# Design review: an antibody Fv against the histidine kinase BarA

## The starting design and its site

The target was the hybrid sensory histidine kinase BarA from Bythopirellula, possibly a single domain of it.

Target sequence: MQVSQTLQPIYSVFGDNPNLAELVEIFVSELPQRVETLQSHAEVEDWESLSRVAHQLNGNASSYGFPQLSTLAARIEYACRGENSSDEILRSLDNFVEQCELVRAGAAA

Starting design: VH: EVQLQQSGAELVKPGASVKLSCTASGFTDTEVYMHWVKQRPEQGLEWIGRIDPELGIARYDPKFQGKATITADTSSNSAYLQVSSLTSEDTAVYYCARKKFLKRYLEYWGQGTSVTVSS VL: DIQMTQTTSSLSASLGDRVTISCRASQDIVNQLNWYQQKPDGTVKLLIYYASKLQSGVPSRFSGSGSGTDYSLTISNLEQEDVATYFCQQGLWLPVTFGGGTKLEIK

Folding the sequences together gives this model.
Amino acid sequence: MQVSQTLQPIYSVFGDNPNLAELVEIFVSELPQRVETLQSHAEVEDWESLSRVAHQLNGNASSYGFPQLSTLAARIEYACRGENSSDEILRSLDNFVEQCELVRAGAAA
Amino acid sequence: EVQLQQSGAELVKPGASVKLSCTASGFTDTEVYMHWVKQRPEQGLEWIGRIDPELGIARYDPKFQGKATITADTSSNSAYLQVSSLTSEDTAVYYCARKKFLKRYLEYWGQGTSVTVSS
Amino acid sequence: DIQMTQTTSSLSASLGDRVTISCRASQDIVNQLNWYQQKPDGTVKLLIYYASKLQSGVPSRFSGSGSGTDYSLTISNLEQEDVATYFCQQGLWLPVTFGGGTKLEIK
Repeated sequence: MQVSQTLQPIYSVFGDNPNLAELVEIFVSELPQRVETLQSHAEVEDWESLSRVAHQLNGNASSYGFPQLSTLAARIEYACRGENSSDEILRSLDNFVEQCELVRAGAAA
Repeated sequence: EVQLQQSGAELVKPGASVKLSCTASGFTDTEVYMHWVKQRPEQGLEWIGRIDPELGIARYDPKFQGKATITADTSSNSAYLQVSSLTSEDTAVYYCARKKFLKRYLEYWGQGTSVTVSS
Repeated sequence: DIQMTQTTSSLSASLGDRVTISCRASQDIVNQLNWYQQKPDGTVKLLIYYASKLQSGVPSRFSGSGSGTDYSLTISNLEQEDVATYFCQQGLWLPVTFGGGTKLEIK
């Protein structure tokens, strides 16, 4: 069964909080570089470093109001620590990367 | 040698649907997306969407919601694009393109399939 | 959505010339900029990825540069086979978006 989805932007649950808005913007602006770091570790199969960066992103995504990213980052950590195949780790990472490509600063309209 | 082979040109009537195919050969990896891109005459390229063939999960640009349906059949190494309720705006060349997981570029492209919608 | 702009839609040059094609993004795309060549017969191939990295099998007379919102493709020592339309594309954000293309012709 094929699943069809329309792209949906992802905003922080803290997007309209004036005390956190600037920090959310910084987190979103830095996200591409953090994704590149994850990808670099995966390309050389450095699962320990991949897990460590994913752990940091789990905490940071939660702190800045992106629970869906936090959940996906945790899945990367779990996949790296288990006896999972590289395919399973790469799919968990790709799912995380795709969601990062939908992330936006600000608040939902 | 790797190749994406697309189905042949289509001449179709308004209101009908068309289903285009893209068959991969020579590739050994499965951690990929298959993308579909539209190019109207004398216009640029528009991204339609993409599918993870192994999971069967497709995502679309909102402007193609309800117009395009992307599917895949892993047993034949093929991806498909169905375009429904055809109008003259759907007259275009349609490309498939392959992207590896973790990469942010469309590494291989099919030769394109011309669809002409005429009354 | 990120808009990609190629302000020059058509460009004429002579064999052996150095040609530069520009592309601008509506926001910073962090070097996630790719260049594609579409030949007159419609075939499309990747030339440059991540702003400046040359795809395997692409002649070294092609090069890419830029950062932030401003990118360019340079063809040194132009050859007849370089007659094509060149598209830039950002790969950082979804949906995928392309520039309008720059058609290169030989005088």

All structures and binding effects here were predicted by a model, and experiments might show something different. Numbering is sequential along each chain, not by an antibody scheme. Binder residues are marked VH or VL, and all others belong to the target.

The starting Fv sat across the target's helices and its N-terminal strand. VH Ala58 and VH Tyr60 made backbone hydrogen bonds along that strand, while charged CDR-H2 residues paired with Arg91 and Glu98. CDR-H3 lay against the helical surface around Gln39 and Leu90, and CDR-L3 covered Leu7, Pro32 and Glu101.

## CDR-L3 and the surrounding heavy-chain contacts

The first variant was VL Leu94Tyr. The leucine rested against target Leu7, Glu101 and Leu102, and its backbone hydrogen-bonded to target Glu101 and Arg104. The mutation was predicted to be strongly deleterious. No reliable bound structure emerged, but a rigid phenol ring may be too large for this partly hydrophobic recess.

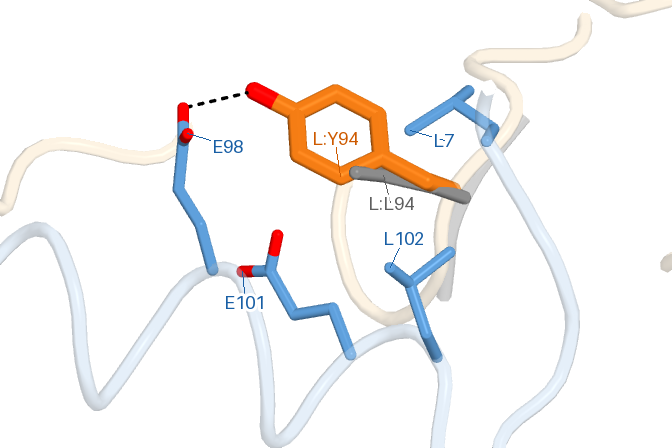
VL Leu94Tyr beside target Leu7, Glu98, Glu101 and Leu102, with the old side chain gray, the new one orange and target residues blue. Each close-up shows one of several predicted models, with close polar atoms joined by dashes; the discussion ignores those that don't recur across predictions.

VH Phe101Thr/VL Leu94Phe changed the same leucine along with a CDR-H3 ring that lay on Arg91 and Asp94. This variant was expected to be a weaker binder than the template, and it could not be placed with confidence. Lost packing at the VH position or crowding at the VL position could each be responsible.

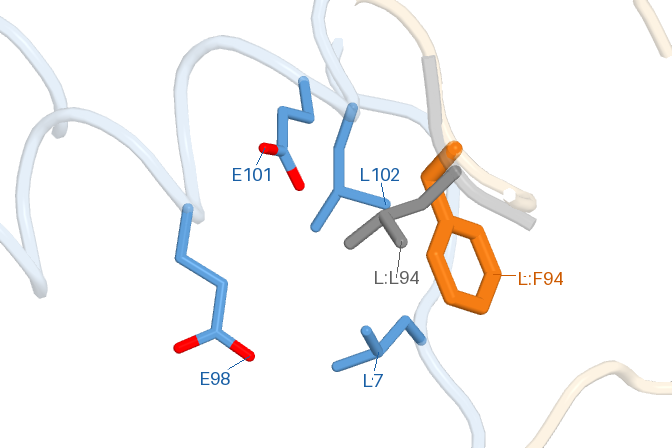
VL Leu94Phe with target Leu7, Glu98, Glu101 and Leu102.

In VH Ile51Asp/VH Gly56Arg/VL Pro95Asp, the isoleucine had only grazed Gln2, the glycine had brushed Gln2 and Val3, and the proline had rested on Leu7. The modelled interface deteriorated, leaving no dependable pose. A carboxylate beside hydrophobic Leu7 is a plausible cost, though three charges arrived together.

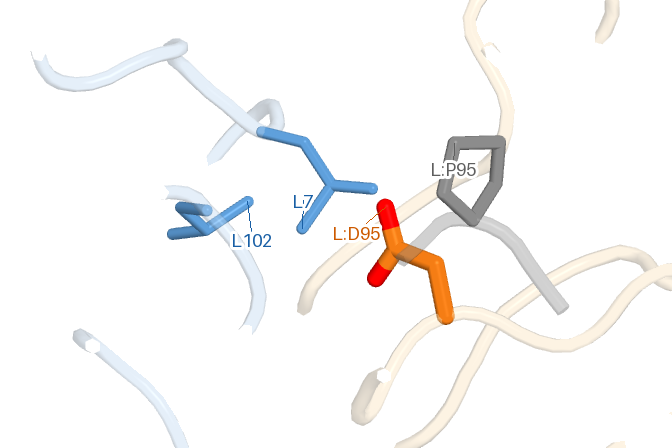
VL Pro95Asp laid onto the template's pose, near target Leu7 and Leu102.

VH Glu31Ser/VH Tyr33Phe altered a glutamate close to the like-charged Asp87 and a tyrosine that both touched and hydrogen-bonded to Asp94. The pair was predicted to be deleterious, and its binding mode was uncertain. Losing the tyrosine hydroxyl may have outweighed any relief of charge repulsion.

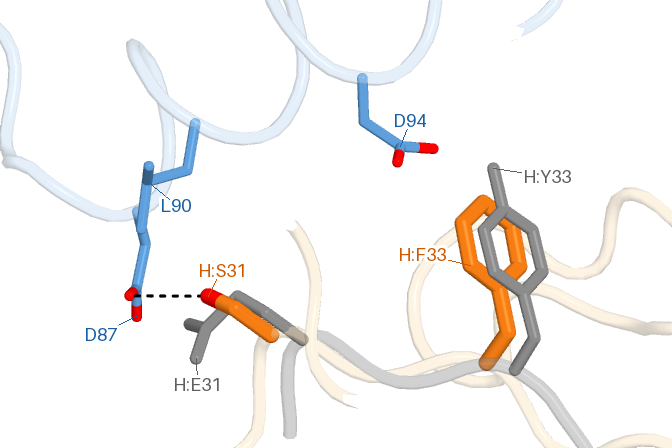
VH Glu31Ser/VH Tyr33Phe with target Asp87, Leu90 and Asp94.

VH Ile57Ala/VL Leu94Ile shortened a residue in faint contact with Val3 and Gln5 and reshaped the side chain beside target Leu7 and Leu102. A much weaker binder was expected, with no settled pose. Isoleucine keeps leucine's size and hydrophobicity but branches nearer the backbone, so shape may matter here, although the VH mutation could have contributed.

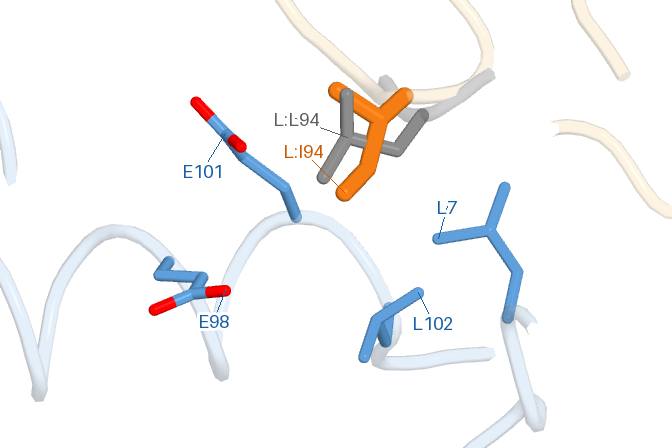
VL Leu94Ile among target Leu7, Glu98, Glu101 and Leu102.

VH Arg104Ser/VL Leu92Lys replaced an arginine salt-bridged to Glu101 and a leucine lying on Pro32. The modelled interface deteriorated sharply, and new contacts could not be assigned. The variant probably suffered from giving up a charge pair while putting a charged side chain at a nonpolar contact.

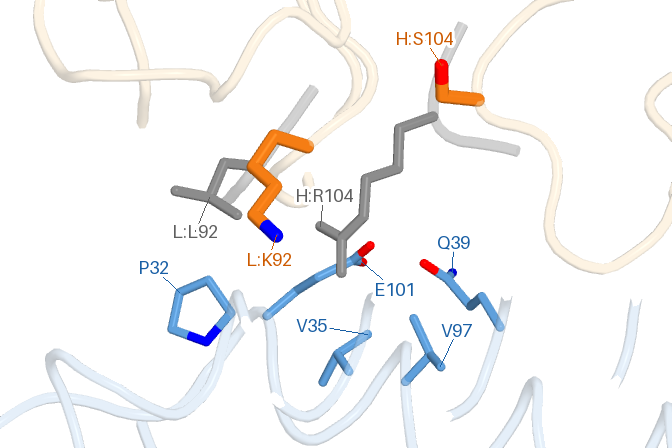
VH Arg104Ser/VL Leu92Lys with target Pro32, Val35, Gln39, Val97 and Glu101.

VH Ala58Pro/VH Leu102Arg involved an alanine whose backbone paired with Gln5, and a leucine that touched Leu90 and Leu93 while its backbone bonded to Gln39. The combination was predicted to be deleterious and gave no trustworthy structure. Either change might explain this, since proline lacks the amide hydrogen used in strand pairing and arginine suits a leucine patch poorly.

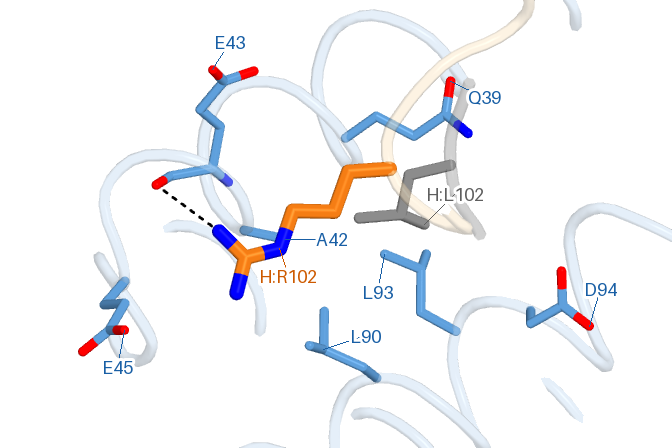
VH Leu102Arg near target Gln39, Glu43, Leu90 and Leu93.

## CDR-H1 and CDR-H3 on the helical face

VH Glu31Arg, still made on the starting design, reversed the charge of the residue next to Asp87. It was predicted to be beneficial and became the template. The arginine formed a salt bridge with Asp87 and packed against Asp87 and Leu90, while VL Tyr50 gained packing and a hydrogen bond with Glu36. Relief of repulsion and added contact with the helix probably both helped.

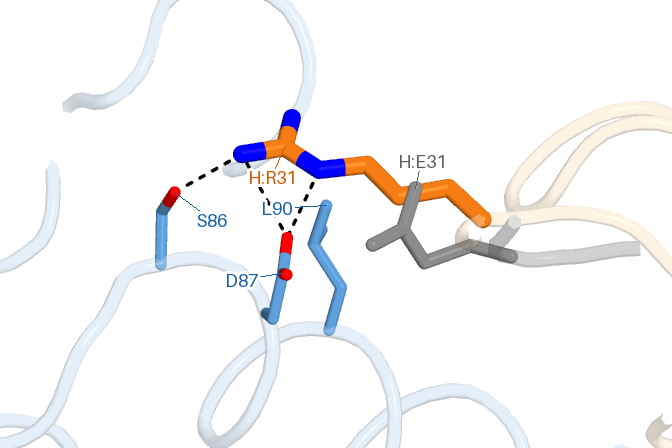
VH Glu31Arg with target Ser86, Asp87 and Leu90.

VH Arg104Val changed only the CDR-H3 residue paired with Glu101. The variant was expected to be a weaker binder and was not kept. Valine found no stable contact, VH Arg31 lost its hold on Asp87, and VH Tyr60 lost a backbone bond to Leu7. Together with the earlier serine, this suggests that short side chains cannot reach the target from here.

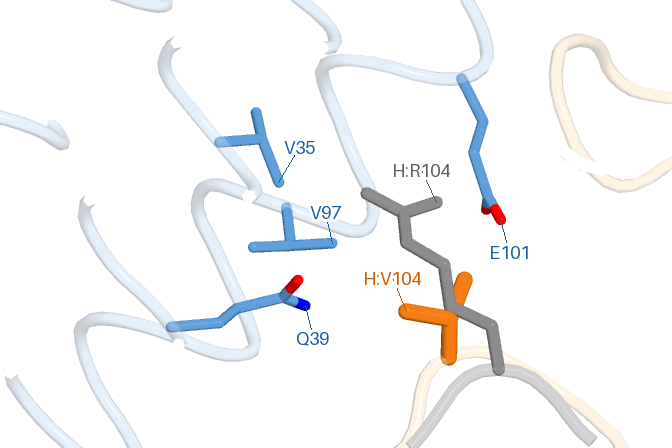
VH Arg104Val with target Val35, Gln39, Val97 and Glu101.

VH Leu102Phe/VH Leu106Met/VL Gln32Arg enlarged the residue on Leu90 and Leu93 and changed two that had no consistent target contact. The set was predicted to be strongly deleterious. With no reliable pose, the cause could not be traced to any one mutation.

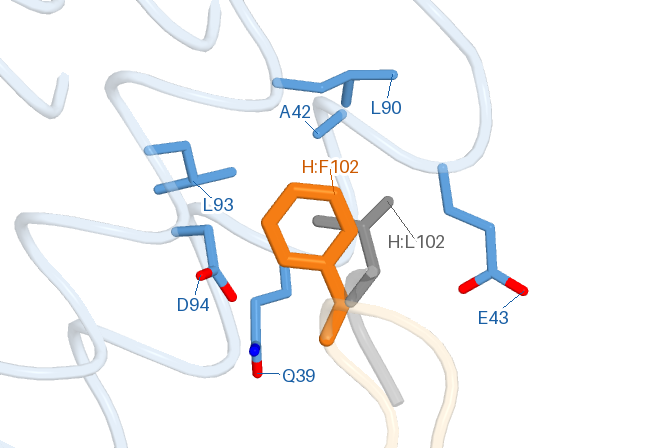
VH Leu102Phe near target Gln39, Ala42, Glu43, Leu90 and Leu93.

VH Pro53Phe/VH Leu102Phe combined that same replacement on Leu90 and Leu93 with a change at a CDR-H2 proline lacking steady contacts. The modelled interface improved, and both mutations were carried forward. VH Phe102 lay against Gln39, Leu90, Leu93 and Val97, with backbone bonds to Gln39 and Asp94, whereas VH Phe53 made no lasting contact. Along the strand, VH Ile57 gained packing on Val3 and Gln5 as VH Tyr60 lost its backbone bonds. Broader hydrophobic coverage or a reshaped CDR-H2 could explain the gain, and the preceding result probably did not stem from VH Phe102 alone.

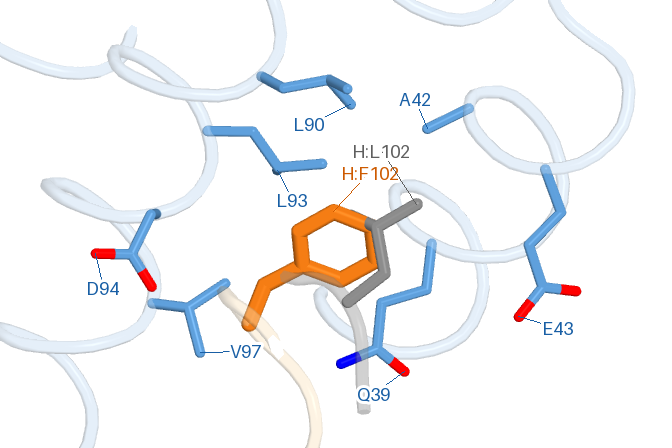
VH Leu102Phe with target Gln39, Leu90, Leu93, Asp94 and Val97.

## The interface rim and the Leu90 patch

VH Met34Asp/VH Gly56Thr/VL Tyr50Glu changed a methionine without regular target contact, a glycine backbone-paired with Val3, and a tyrosine that by then only skimmed Glu36. The variant was expected to be a stronger binder and took over as template. VH Thr56 kept the backbone bond and added packing on Gln2, and VL Trp93 shifted from target Arg104 onto Pro32 and Glu101. However, VL Glu50 sat near the like-charged Glu36, which lost a salt bridge to VL Lys53, and VH Asp34 had no steady partner. The added packing may have outweighed the repulsion, but no single mutation can be credited.

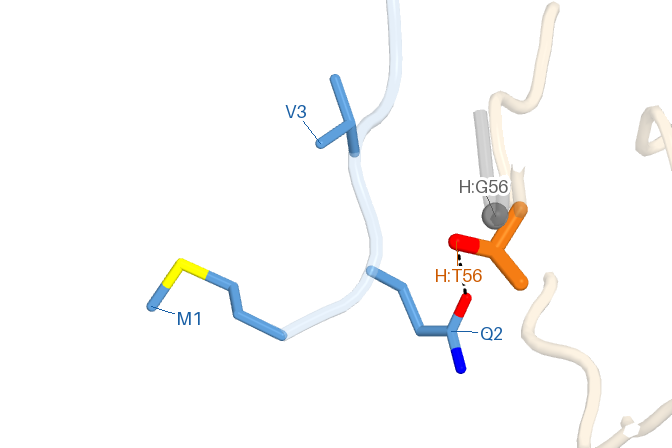
VH Gly56Thr beside target Met1, Gln2 and Val3.

VH Phe101Ile exchanged the ring on Arg91 and Asp94 for a branched aliphatic group. It was predicted to be deleterious, so phenylalanine stayed. Isoleucine kept both contacts and also reached Leu90, while VL Trp93 lost Pro32 and Val103. The local contacts do not explain the result, though the flat ring may help seat the whole Fv.

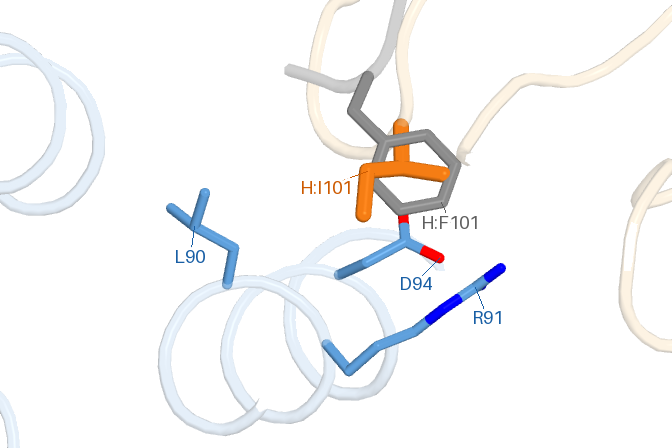
VH Phe101Ile against target Leu90, Arg91 and Asp94.

VH Arg31Tyr/VH Phe102Leu replaced the arginine bridged to Asp87 and restored leucine where phenylalanine had covered Gln39, Leu90, Leu93 and Asp94. The modelled interface improved, making this the template. VH Tyr31 lay on Asp87 and Leu90, and VH Leu102 touched Gln39, Ala42, Glu43 and Leu90. VH Phe101 also gained Leu90, and VH Arg104 gained Val35. Shared packing around Leu90 apparently made the salt bridge dispensable, although the two mutations were not separated.

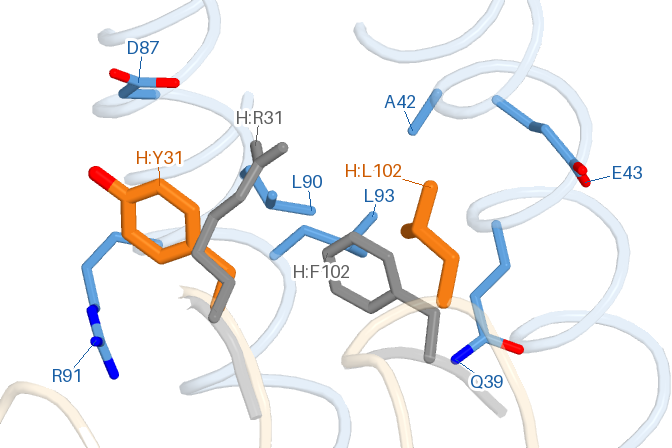
VH Arg31Tyr/VH Phe102Leu with target Gln39, Ala42, Glu43, Asp87 and Leu90.

## CDR-H2, the N-terminal strand and CDR-L3

VH Tyr33Asn/VH Glu54Thr/VH Ala58Gln altered a tyrosine hydrogen-bonded to Asp94 and Glu98, a glutamate bridged to Arg91, and an alanine backbone-paired with Val3 and Gln5. A much weaker binder was expected, and its placement was unresolved. The shorter asparagine and threonine may have fallen short of their partners, and glutamine may have disturbed the strand pairing.

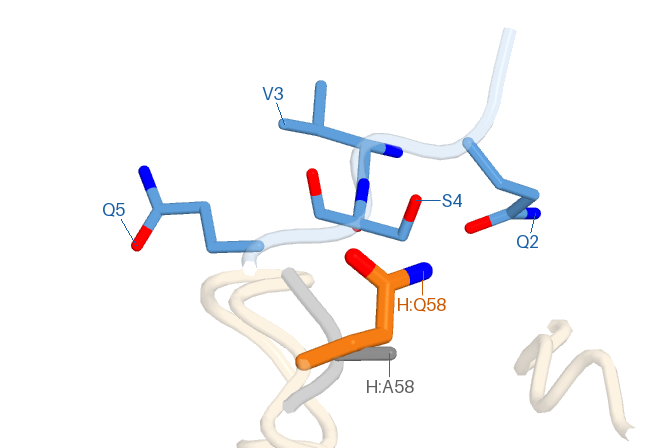
VH Ala58Gln laid onto the template's pose, along target Gln2, Val3, Ser4 and Gln5.

VH Leu55Ile moved the branch point of a side chain resting on Arg91. It was predicted to be neutral, and the template was retained. Isoleucine made the same contact, suggesting that either shape can cover the arginine's aliphatic stem.

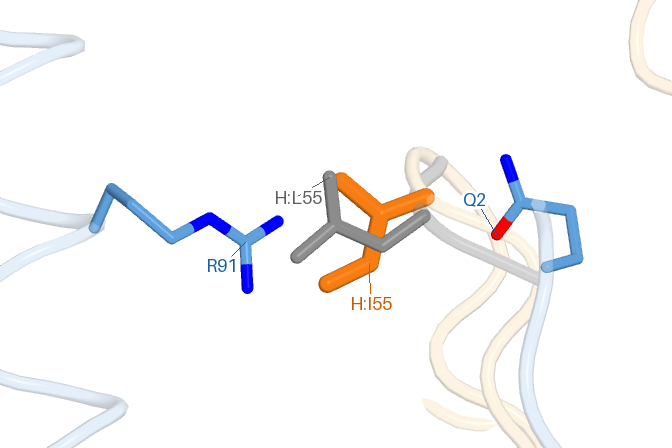
VH Leu55Ile with target Gln2 and Arg91.

VH Ala58Thr/VH Phe101Ile changed the alanine paired with Val3 and Gln5 and the ring now lying on Leu90, Arg91 and Asp94. The modelled interface deteriorated greatly. Threonine kept the backbone pairing, touched Gln2 and added hydrogen bonds to Val3 and Ser4. On the helices, however, VH Ile101 lacked the Arg91 contact, VH Tyr31 lost Leu90, VH Leu102 lost Glu43 and VH Arg104 lost Val35. Extra strand bonds seemingly could not offset looser helical packing, in keeping with the earlier result for isoleucine alone.

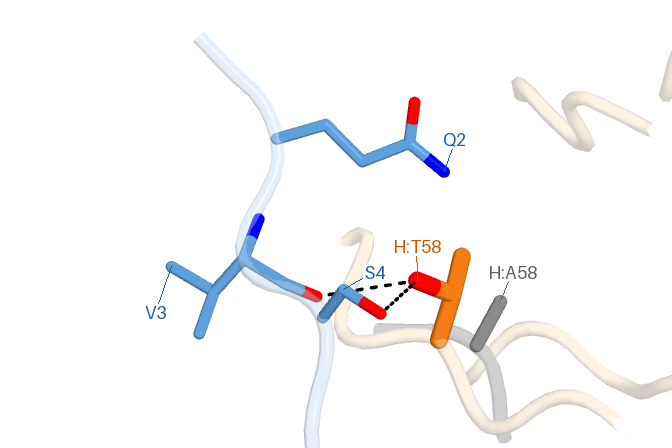
VH Ala58Thr beside target Gln2, Val3 and Ser4.

VL Trp93Val/VL Leu94Asn replaced a tryptophan spanning Pro32, Glu101 and Val103 and the leucine set against target Leu7, Glu101 and Leu102. The pair was predicted to be strongly deleterious and yielded no convincing complex. Shrinking one side chain and making the other polar probably removed much of CDR-L3's hydrophobic contact.

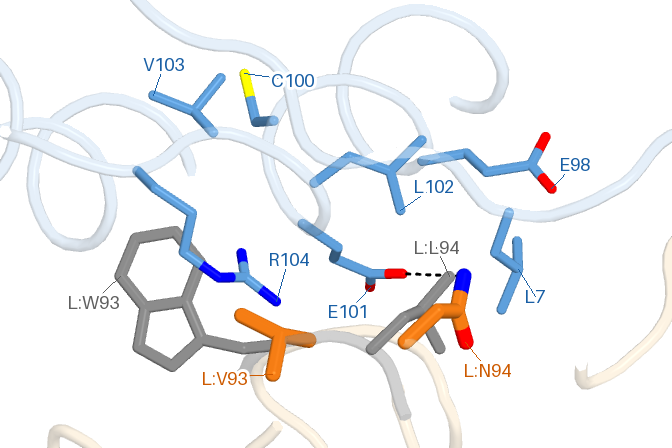
VL Trp93Val/VL Leu94Asn with target Leu7, Glu101, Leu102, Val103 and Arg104.

## The whole interface

The best design was the template established by VH Arg31Tyr/VH Phe102Leu.

Final design: VH: EVQLQQSGAELVKPGASVKLSCTASGFTDTYVYDHWVKQRPEQGLEWIGRIDFELTIARYDPKFQGKATITADTSSNSAYLQVSSLTSEDTAVYYCARKKFLKRYLEYWGQGTSVTVSS VL: DIQMTQTTSSLSASLGDRVTISCRASQDIVNQLNWYQQKPDGTVKLLIYEASKLQSGVPSRFSGSGSGTDYSLTISNLEQEDVATYFCQQGLWLPVTFGGGTKLEIK

Relative to the start, it carried VH Glu31Tyr/VH Met34Asp/VH Pro53Phe/VH Gly56Thr/VL Tyr50Glu. It was expected to be a much stronger binder, and its interface was modelled with confidence.

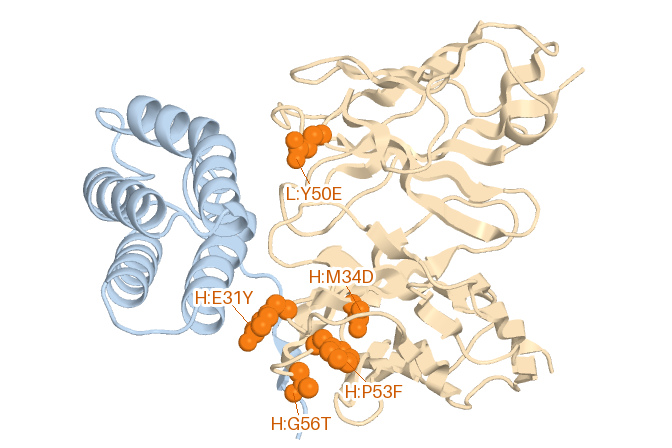
The final complex, with the target pale blue, the binder pale orange and side chains that differ from the start shown as orange spheres.

On the helical face, the predictions favored nonpolar packing around Leu90, supplied by VH Tyr31, VH Phe101 and VH Leu102. Arginine also served at VH 31, where it was preferred to glutamate, and phenylalanine was acceptable at VH 102 in some combinations. Polar partners surrounded this patch: VH Tyr33 for Asp94 and Glu98, VH Asp52 and VH Glu54 for Arg91, VH Arg50 and VH Arg59 for Glu98, and VH Lys103 for Glu43. A long side chain was favored at VH 104, whose arginine ended up contacting Pro32 and Val35.

Along the N-terminal strand, the favored design paired backbones through VH Thr56 and a small VH Ala58. In CDR-L3, it kept the hydrophobic run of VL Leu92, VL Trp93, VL Leu94 and VL Pro95. VH Asp34, VH Phe53 and VL Glu50 were never tested alone and should not be read as requirements, least of all the glutamate facing Glu36.

The predictions argued against shortening VH Arg104, removing the ring of VH Phe101 and, on evidence from combined mutations only, changing VH Tyr33 or VH Ala58 or adding charge to CDR-L3. Most consistently, they favored leaving VL Leu94 in place, since every variant that replaced it was expected to bind more weakly.